Q: How can a small helical protein cover a surface where greasy leucines and phenylalanines lie among hydroxyl groups and charges? That is the problem posed by this cupin domain-containing protein from Vibrio.

The target sequence is: MLTDEFLHNLEQADLRESYEGIRYASFDFGGGFTQGYMLFEPQKVLPKFSFHQSISLLILEGHAELTIDQHNHLLRASDLYVIPADKVFSLENVSGKYRLKILLTSEQPIDFGIRWIH

The starting 64-residue minibinder is: MSDKVSFRAYSGLYRATLYSYRRVREAADGSEEIERILRLLERELEILASMAAEAYEEEAREAQ

Computed backbone of the complex, before any changes:
């Protein structure tokens, strides 16, 4: 199943060093569209990051704090936030218990490697 | 100069999400997790359509 492969691949992603506990993957469904997935263990923080294209963040499960332009946004399951291209943000799983699951969507390929490797 | 997301960007995100929604819907097996994901994608589509409409109207107004 396409959906099962999508979800399974995301759980195999690994981050090292300052981003331990944050997993990610991206998928190309064809037609030029890309989906990404991020999984944060409790209380993990993605500091200072940006994408080269506008990205929608859909909270699938859990609670996040998005910081962008010095403003904090509390997001929970079903919330959507669209991050403008090249805008710097940070993202935290604010739960002490639950993992944070986020679906990312882009009209263009998502480049996780450069901005996710520290 | 604008920090706002454009109509074109919202429209692109809408089309990408719609494509993904259709693929997940075609592959759905009735599991509770996949049905939850489908409902979340439907909500995302509604939000993106609303944001795109608002951006379109603002850009049209600014063009006058």
């Amino acid at each position: 199943m396409l959906t099962d492969e999508f979800l399974h691949n995301l759980e195999q992603a690994d981050l090292r060093e300052s981003y331990e506990g944050i997993r990610y993957a991206s998928f190309d469904f064809g037609g030029g569209f890309t989906q990404g997935y991020m999984l944060f263990e409790p209380q993990k923080v993605l500091p200072k990051f940006s994408f080269h294209q506008s990205i929608s963040l859909l909270i699938l499960e859990g609670h996040a704090e998005l910081t962008i332009d010095q403003h904090n946004h509390l997001l929970r399951a079903s919330d959507l936030y669209v991050i403008p291209a090249d805008k710097v943000f940070s993202l935290e799983n604010v739960s002490g218990k639950y993992r944070l699951k986020i679906l990312l969507t882009s009209e263009q390929p998502i480049d996780f490697g450069i901005r996710w490797i520290h | 100069m604008s920090d706002k997301v454009s109509f074109r960007a919202y429209s692109g995100l809408y089309r990408a999400t719609l494509y993904s929604y259709r693929r997940v819907r075609e592959a759905a097996d009735g599991s509770e997790e996949i049905e939850r994901i489908l409902r979340l994608l439907e909500r995302e589509l509604e939000i993106l359509a609303s944001m795109a409409a608002e951006a379109y109207e603002e850009e049209a107004r600014e063009a006058q």

A: It has to bury the greasy groups without stranding the polar ones. All structures and binding outcomes here are computed rather than measured. Each candidate carries edits to the template, meaning the best binder so far.

Q: The first candidate changes arginine 23 to glutamine and arginine 43 to valine. Arg23, in the first helix, grazes target Phe29; Arg43, in the second, hydrogen-bonds to target Ser78. Is this a predicted upgrade?

A: No, it's a predicted downgrade. No reliable bound arrangement emerges, so contacts cannot explain the loss.

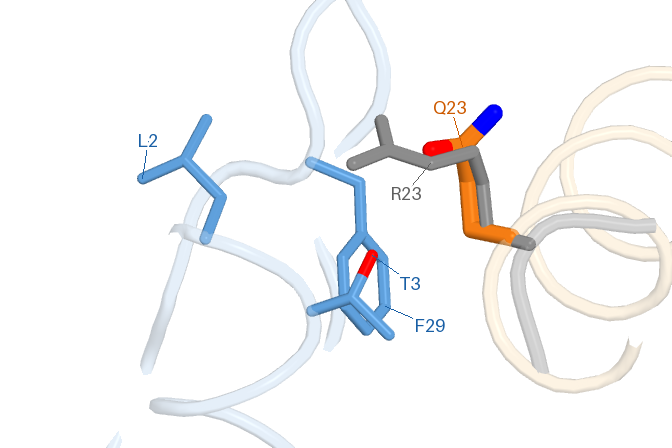
Arginine 23 to glutamine, with the old side chain gray, the new one orange, and target Leu2, Thr3 and Phe29 blue. These views use one predicted model apiece and draw its polar contacts as dashes; the text goes by what most predictions agree on, which may be fewer bonds.

Q: In the second helix, Glu33 has no steady partner and Leu41 just brushes target Leu103. Does changing glutamate 33 to threonine and leucine 41 to methionine reduce predicted binding?

A: No, predicted binding rises greatly, and this becomes the template. Met41 settles against target Leu103, while Thr33 makes no lasting contact. Methionine's flexible reach may suit that greasy spot, but neither edit is tested alone.

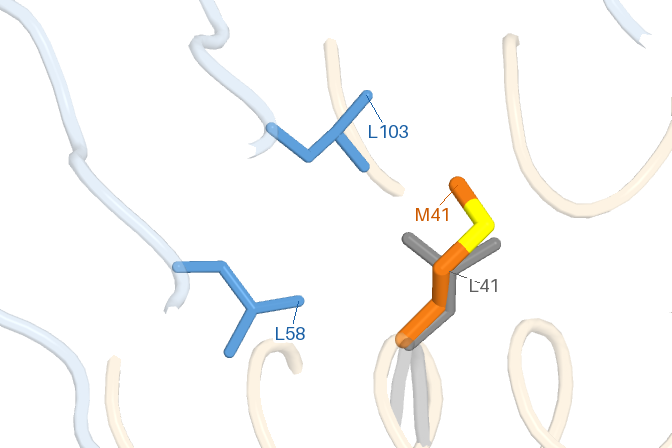
Leucine 41 to methionine, beside target Leu58 and Leu103.

Q: First-helix Arg8 skims target Glu107. Second-helix Arg36 hydrogen-bonds to the target's Leu60 backbone and forms a salt bridge with its Glu61. With arginine 8 to methionine and arginine 36 to leucine, would you expect a stronger or weaker binder?

A: Much weaker, by prediction. Neither replacement engages the target, and binder Val24 and Met41 lose target Phe6 and Leu103, respectively. Leucine cannot make Arg36's polar bonds, which may contribute.

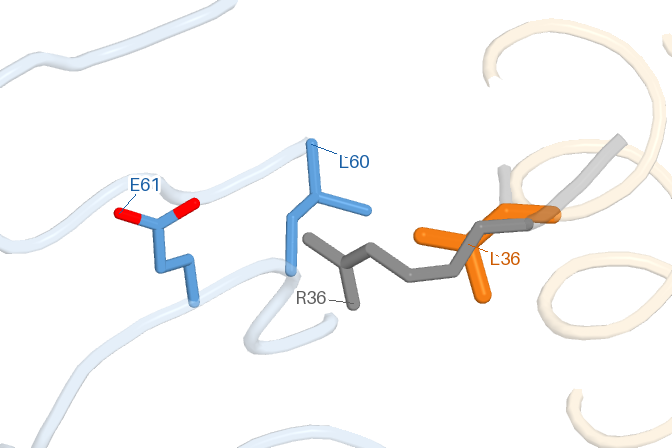
Arginine 36 to leucine, beside target Leu60 and Glu61.

Q: Tyr10, in the first helix, rests on target Val82. Is tyrosine 10 to arginine a predicted gain-of-affinity edit?

A: No, modelled affinity falls sharply. Arg10 finds no stable partner, although binder Met51 now meets Val82. A charged group probably covers that valine less well than an aromatic ring.

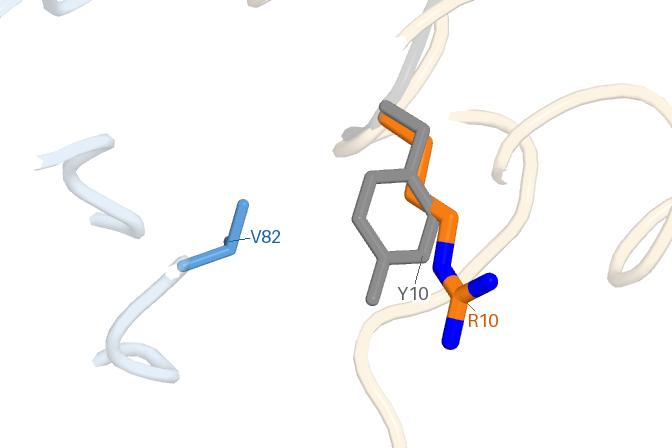
Tyrosine 10 to arginine, beside target Val82.

Q: Second-helix Glu44 hydrogen-bonds to the target's Ser56 and lies against its Leu58 and Leu80. Suppose I change glutamate 44 to glutamine. What happens to binding?

A: Predicted binding decreases greatly. Gln44 keeps those contacts and adds a hydrogen bond to target Thr105, while binder Arg43 loses its bond to the target's Ser78 backbone. The contacts hardly explain so large a drop; the negative charge may matter.

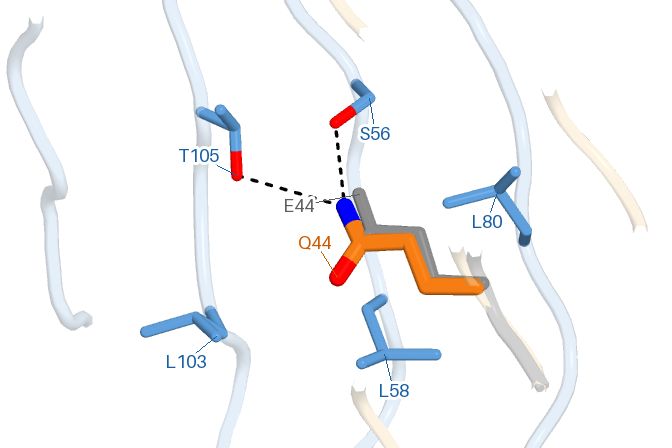
Glutamate 44 to glutamine, among target Ser56, Leu58, Leu80 and Thr105.

Q: Loop residue Val5 touches target Val82 and Pro84, and second-helix Ile47 touches target Leu80. Is predicted binding worse or better with valine 5 to phenylalanine and isoleucine 47 to tyrosine?

A: Far worse in the prediction, which cannot place the binder with confidence. Either ring might be too bulky for its site.

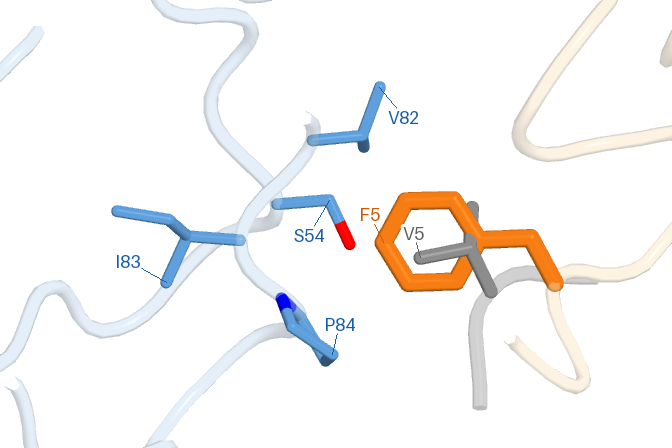
Valine 5 to phenylalanine, near target Ser54, Val82 and Pro84.

Q: Ala16, in the first helix, sits against target Phe33. Is alanine 16 to proline an upgrade over the template?

A: No, it's a large predicted downgrade, with no trustworthy complex. Proline lacks the backbone hydrogen that helical bonding needs, so it probably distorts this helix.

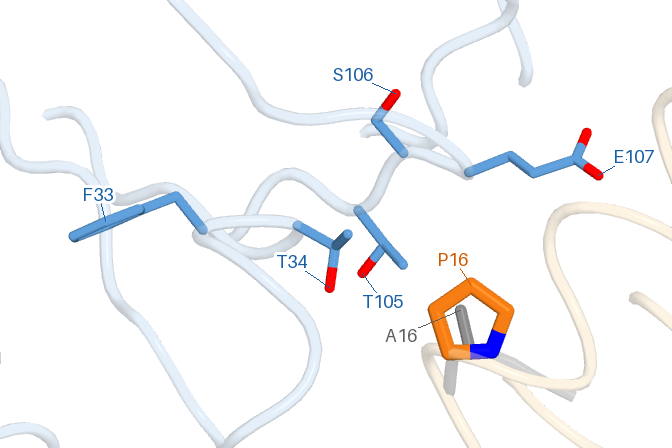
Alanine 16 to proline, near target Phe33, Thr105 and Ser106.

Q: Arg36 bonds to target Leu60 and Glu61; a turn along, Leu40 leans on target Leu60 and Ser78. Does changing arginine 36 to lysine and leucine 40 to aspartate reduce predicted binding?

A: Yes, computed binding drops steeply. Lys36 keeps the backbone bond but loses the salt bridge. Asp40 touches target Leu58 and hydrogen-bonds to Ser78, and binder Arg23 slips off target Phe29. Both the missing bridge and a charge beside leucines could be costly.

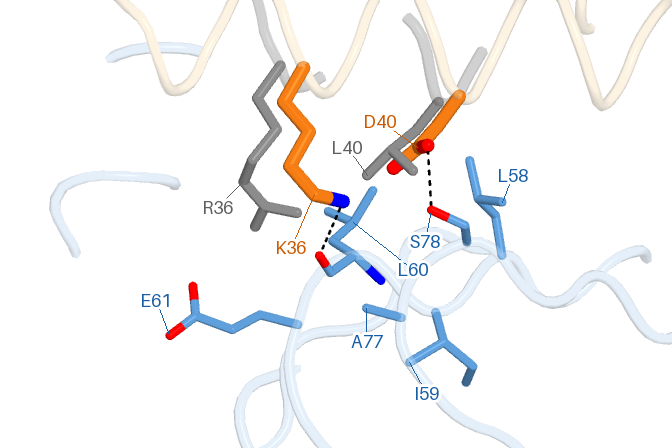
Leucine 40 to aspartate and arginine 36 to lysine, near target Leu58, Leu60, Glu61 and Ser78.

Q: Val5 contacts target Val82 and Pro84. First-helix Ser20 touches target Phe29 and Gln35, hydrogen-bonding to the latter. Would you expect valine 5 to leucine with serine 20 to phenylalanine to give a stronger or weaker binder?

A: A much weaker one is predicted. Leu5 adds target Ser54 and Phe20 adds target Phe6 and Leu103, but the hydrogen bond disappears, and binder Leu13, Arg23 and Val24 lose packing. The ring may wedge its neighbours away, though the edits' effects aren't separated.

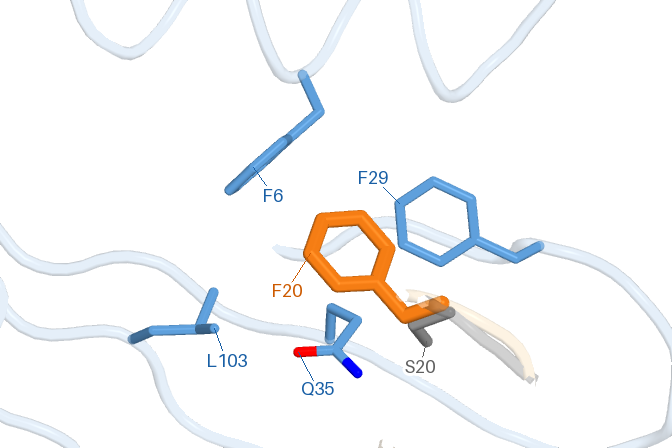
Serine 20 to phenylalanine, among target Phe6, Phe29, Gln35 and Leu103.

Q: Ser20 bonds to target Gln35, and second-helix Ile34 meets target Leu7. Is serine 20 to leucine with isoleucine 34 to serine a predicted affinity gain?

A: No, expected affinity is far lower, and the binder's placement is uncertain. Crowding at position 20 or lost greasy contact at 34 could be responsible.

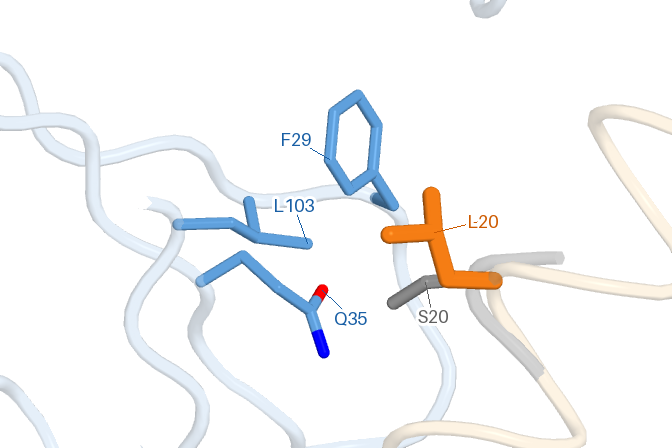
Serine 20 to leucine, near target Phe29, Gln35 and Leu103.

Q: Ile47 lies on target Leu80. What happens to binding if I change isoleucine 47 to glycine?

A: Predicted binding decreases. Gly47 scarcely reaches Leu80, binder Met51 moves onto it, and binder Arg43 loses its bond to the target's Ser78 backbone. Glycine probably sacrifices both nonpolar coverage and helix stability.

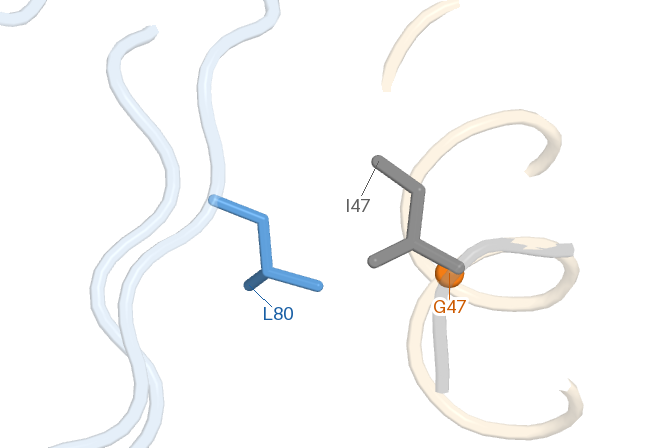
Isoleucine 47 to glycine, beside target Leu80.

Q: First-helix Leu13 nestles among target Ser54, Ile55 and Val82, while Arg36 holds target Leu60 and Glu61. Is modelled binding worse or better with leucine 13 to valine and arginine 36 to alanine?

A: Much worse as modelled, with no dependable docking. Both side chains shrink, so either may fall short of its partners.

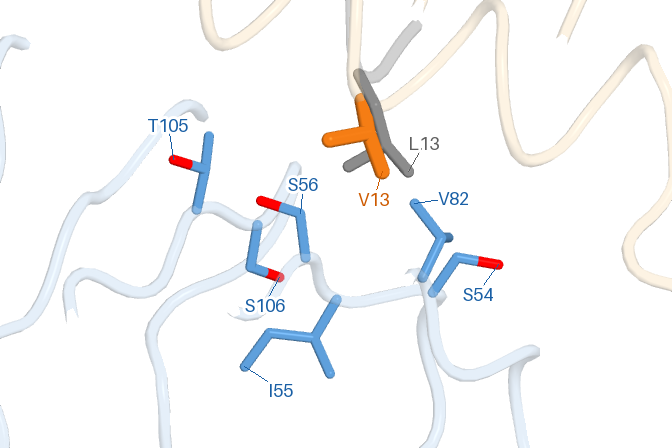
Leucine 13 to valine, near target Ser54, Ile55 and Val82.

Q: Loop residue Asp3 pairs with target Lys87. First-helix Tyr19 covers target Phe29, Gly30 and Phe33 and hydrogen-bonds to Phe29's backbone. Is aspartate 3 to threonine with tyrosine 19 to proline an upgrade?

A: No, it's a major computed downgrade. Thr3 only grazes target Asp69, Pro84 and Lys87, and Pro19 has no steady contact. Binder Leu13 gains target Ser106, but binder Val24 loses target Phe6. The lost salt bridge, missing ring and possible helix kink may all contribute.

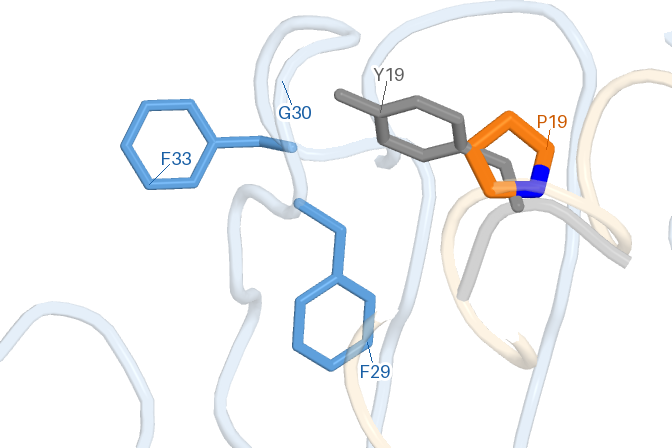
Tyrosine 19 to proline, near target Phe29, Gly30 and Phe33.

Q: Back at Ile47, against target Leu80, does isoleucine 47 to arginine reduce predicted binding?

A: Yes, the predicted reduction is large. Arg47 still touches Leu80, but binder Arg43 loses its packing and backbone bond with target Ser78. The two arginines, a turn apart, may repel each other.

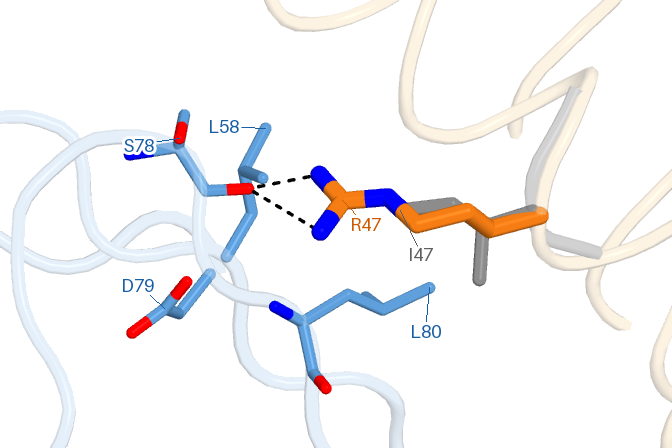
Isoleucine 47 to arginine, near target Ser78, Asp79 and Leu80.

Q: First-helix Val24 contacts target Phe6 and Phe29, and Glu44 contacts target Ser56, Leu58 and Leu80. With valine 24 to methionine and glutamate 44 to isoleucine, would you expect a stronger or weaker binder?

A: Far weaker is the prediction, and no convincing complex forms. Isoleucine cannot hydrogen-bond to Ser56, but this pair alone can't assign the blame.

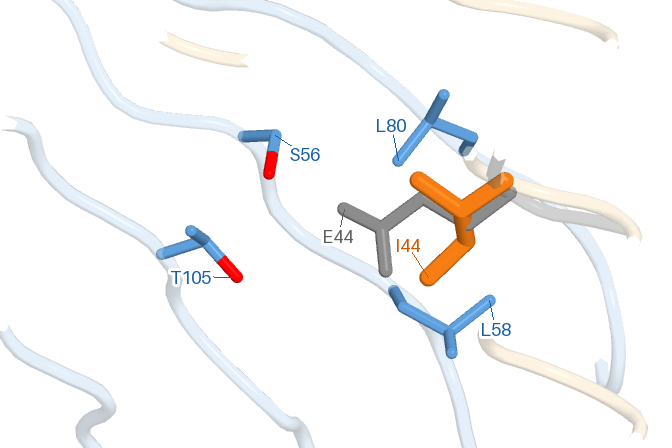
Glutamate 44 to isoleucine, near target Ser56, Leu58 and Leu80.

Q: Leu13 fits against target Ser54, Ile55 and Val82. Is leucine 13 to tyrosine a predicted gain-of-affinity edit?

A: No, computed affinity plunges, leaving no clear binding position. Taken with the valine candidate, this suggests a space suited to leucine's size and shape.

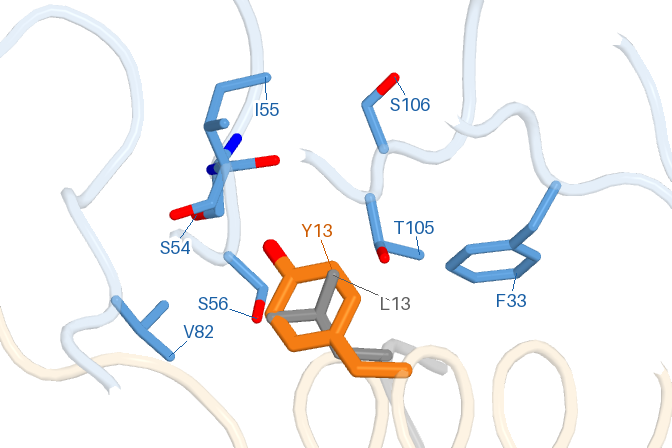
Leucine 13 to tyrosine, near target Ser54, Ile55, Val82 and Ser106.

Q: Arg36 bonds with the target's Leu60 backbone and Glu61. Suppose I change arginine 36 to histidine. What happens to binding?

A: It is predicted to decrease. His36 merely brushes Leu60, and both bonds vanish. Arginine's reach and charge together probably matter, which also fits the leucine, lysine and alanine candidates.

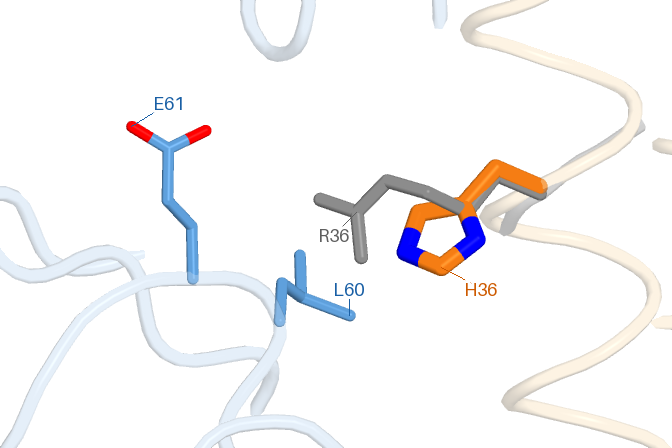
Arginine 36 to histidine, beside target Leu60 and Glu61.

Q: Glu44 reaches target Ser56 alongside Leu58 and Leu80. Is predicted binding worse or better with glutamate 44 to aspartate?

A: Far worse by prediction, without a reliable bound structure. Aspartate keeps the charge and glutamine keeps the length, yet both lose, so this site seems to need the two together.

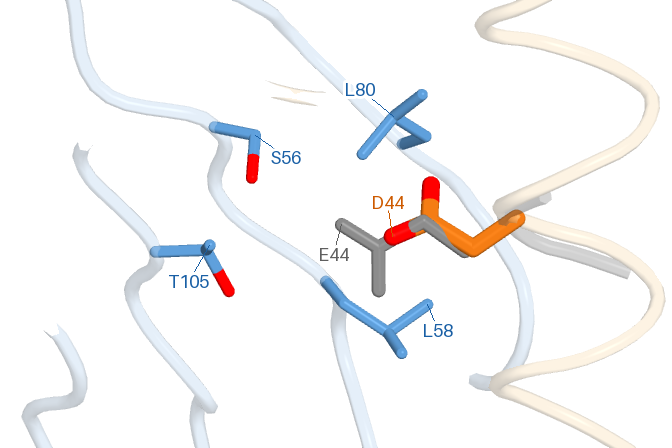
Glutamate 44 to aspartate, near target Ser56, Leu58 and Leu80.

Q: Val24 rests on target Phe6 and Phe29. Is valine 24 to methionine, by itself, an upgrade over the template?

A: Yes, it's a predicted upgrade and becomes the template. Met24 keeps both phenylalanines and adds target Thr3. Binder Leu13, Thr33 and Ile37 gain target Ser106, Leu7 and Phe6, respectively, although binder Ala16 and Tyr19 leave target Phe33, and Tyr19 also loses its packing against Phe29. The longer, flexible chain probably lets the binder reseat. That points to Ile44 as the likely trouble in the earlier pairing.

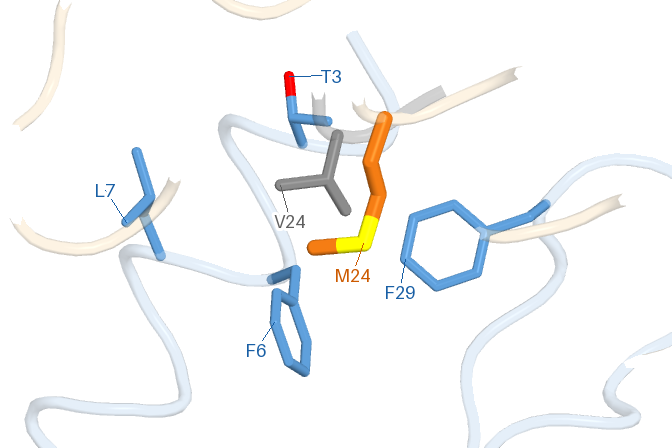
Valine 24 to methionine, among target Thr3, Phe6, Leu7 and Phe29.

Q: Which design is best overall?

A: The one combining valine 24 to methionine, glutamate 33 to threonine and leucine 41 to methionine. Its interface is confidently modelled, and its predicted binding is far better than the starting design's.

Its sequence is: MSDKVSFRAYSGLYRATLYSYRRMREAADGSETIERILRLMERELEILASMAAEAYEEEAREAQ

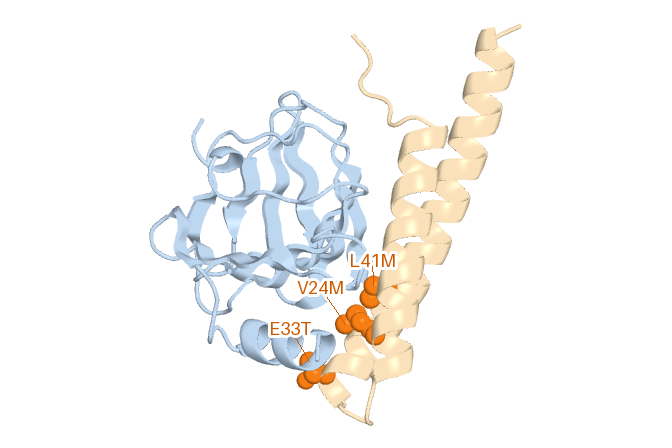
The whole final complex, with the target pale blue, the binder pale orange and the changed side chains as orange spheres.

Q: What does this target want from a binder?

A: The predictions favor nonpolar side chains sized to their sites: Met24 on the target's Phe6 and Phe29, Leu13 and Tyr10 around its Val82, and Ile47 on its Leu80. Met41 on target Leu103 is favored in combination with Thr33.

Among polar residues, they favor Glu44 reaching target Ser56 and, less certainly, a small Ser20 bonding to target Gln35. Arg36 also fares better than its replacements, although its bonds are not among the final design's steady contacts.

They disfavor proline or glycine in the contact helices, arginine at positions 10 and 47, a ring at 13, and shortening or neutralizing Glu44. Extra contacts alone do not ensure better predicted binding, especially when existing hydrogen bonds or packing are lost in exchange.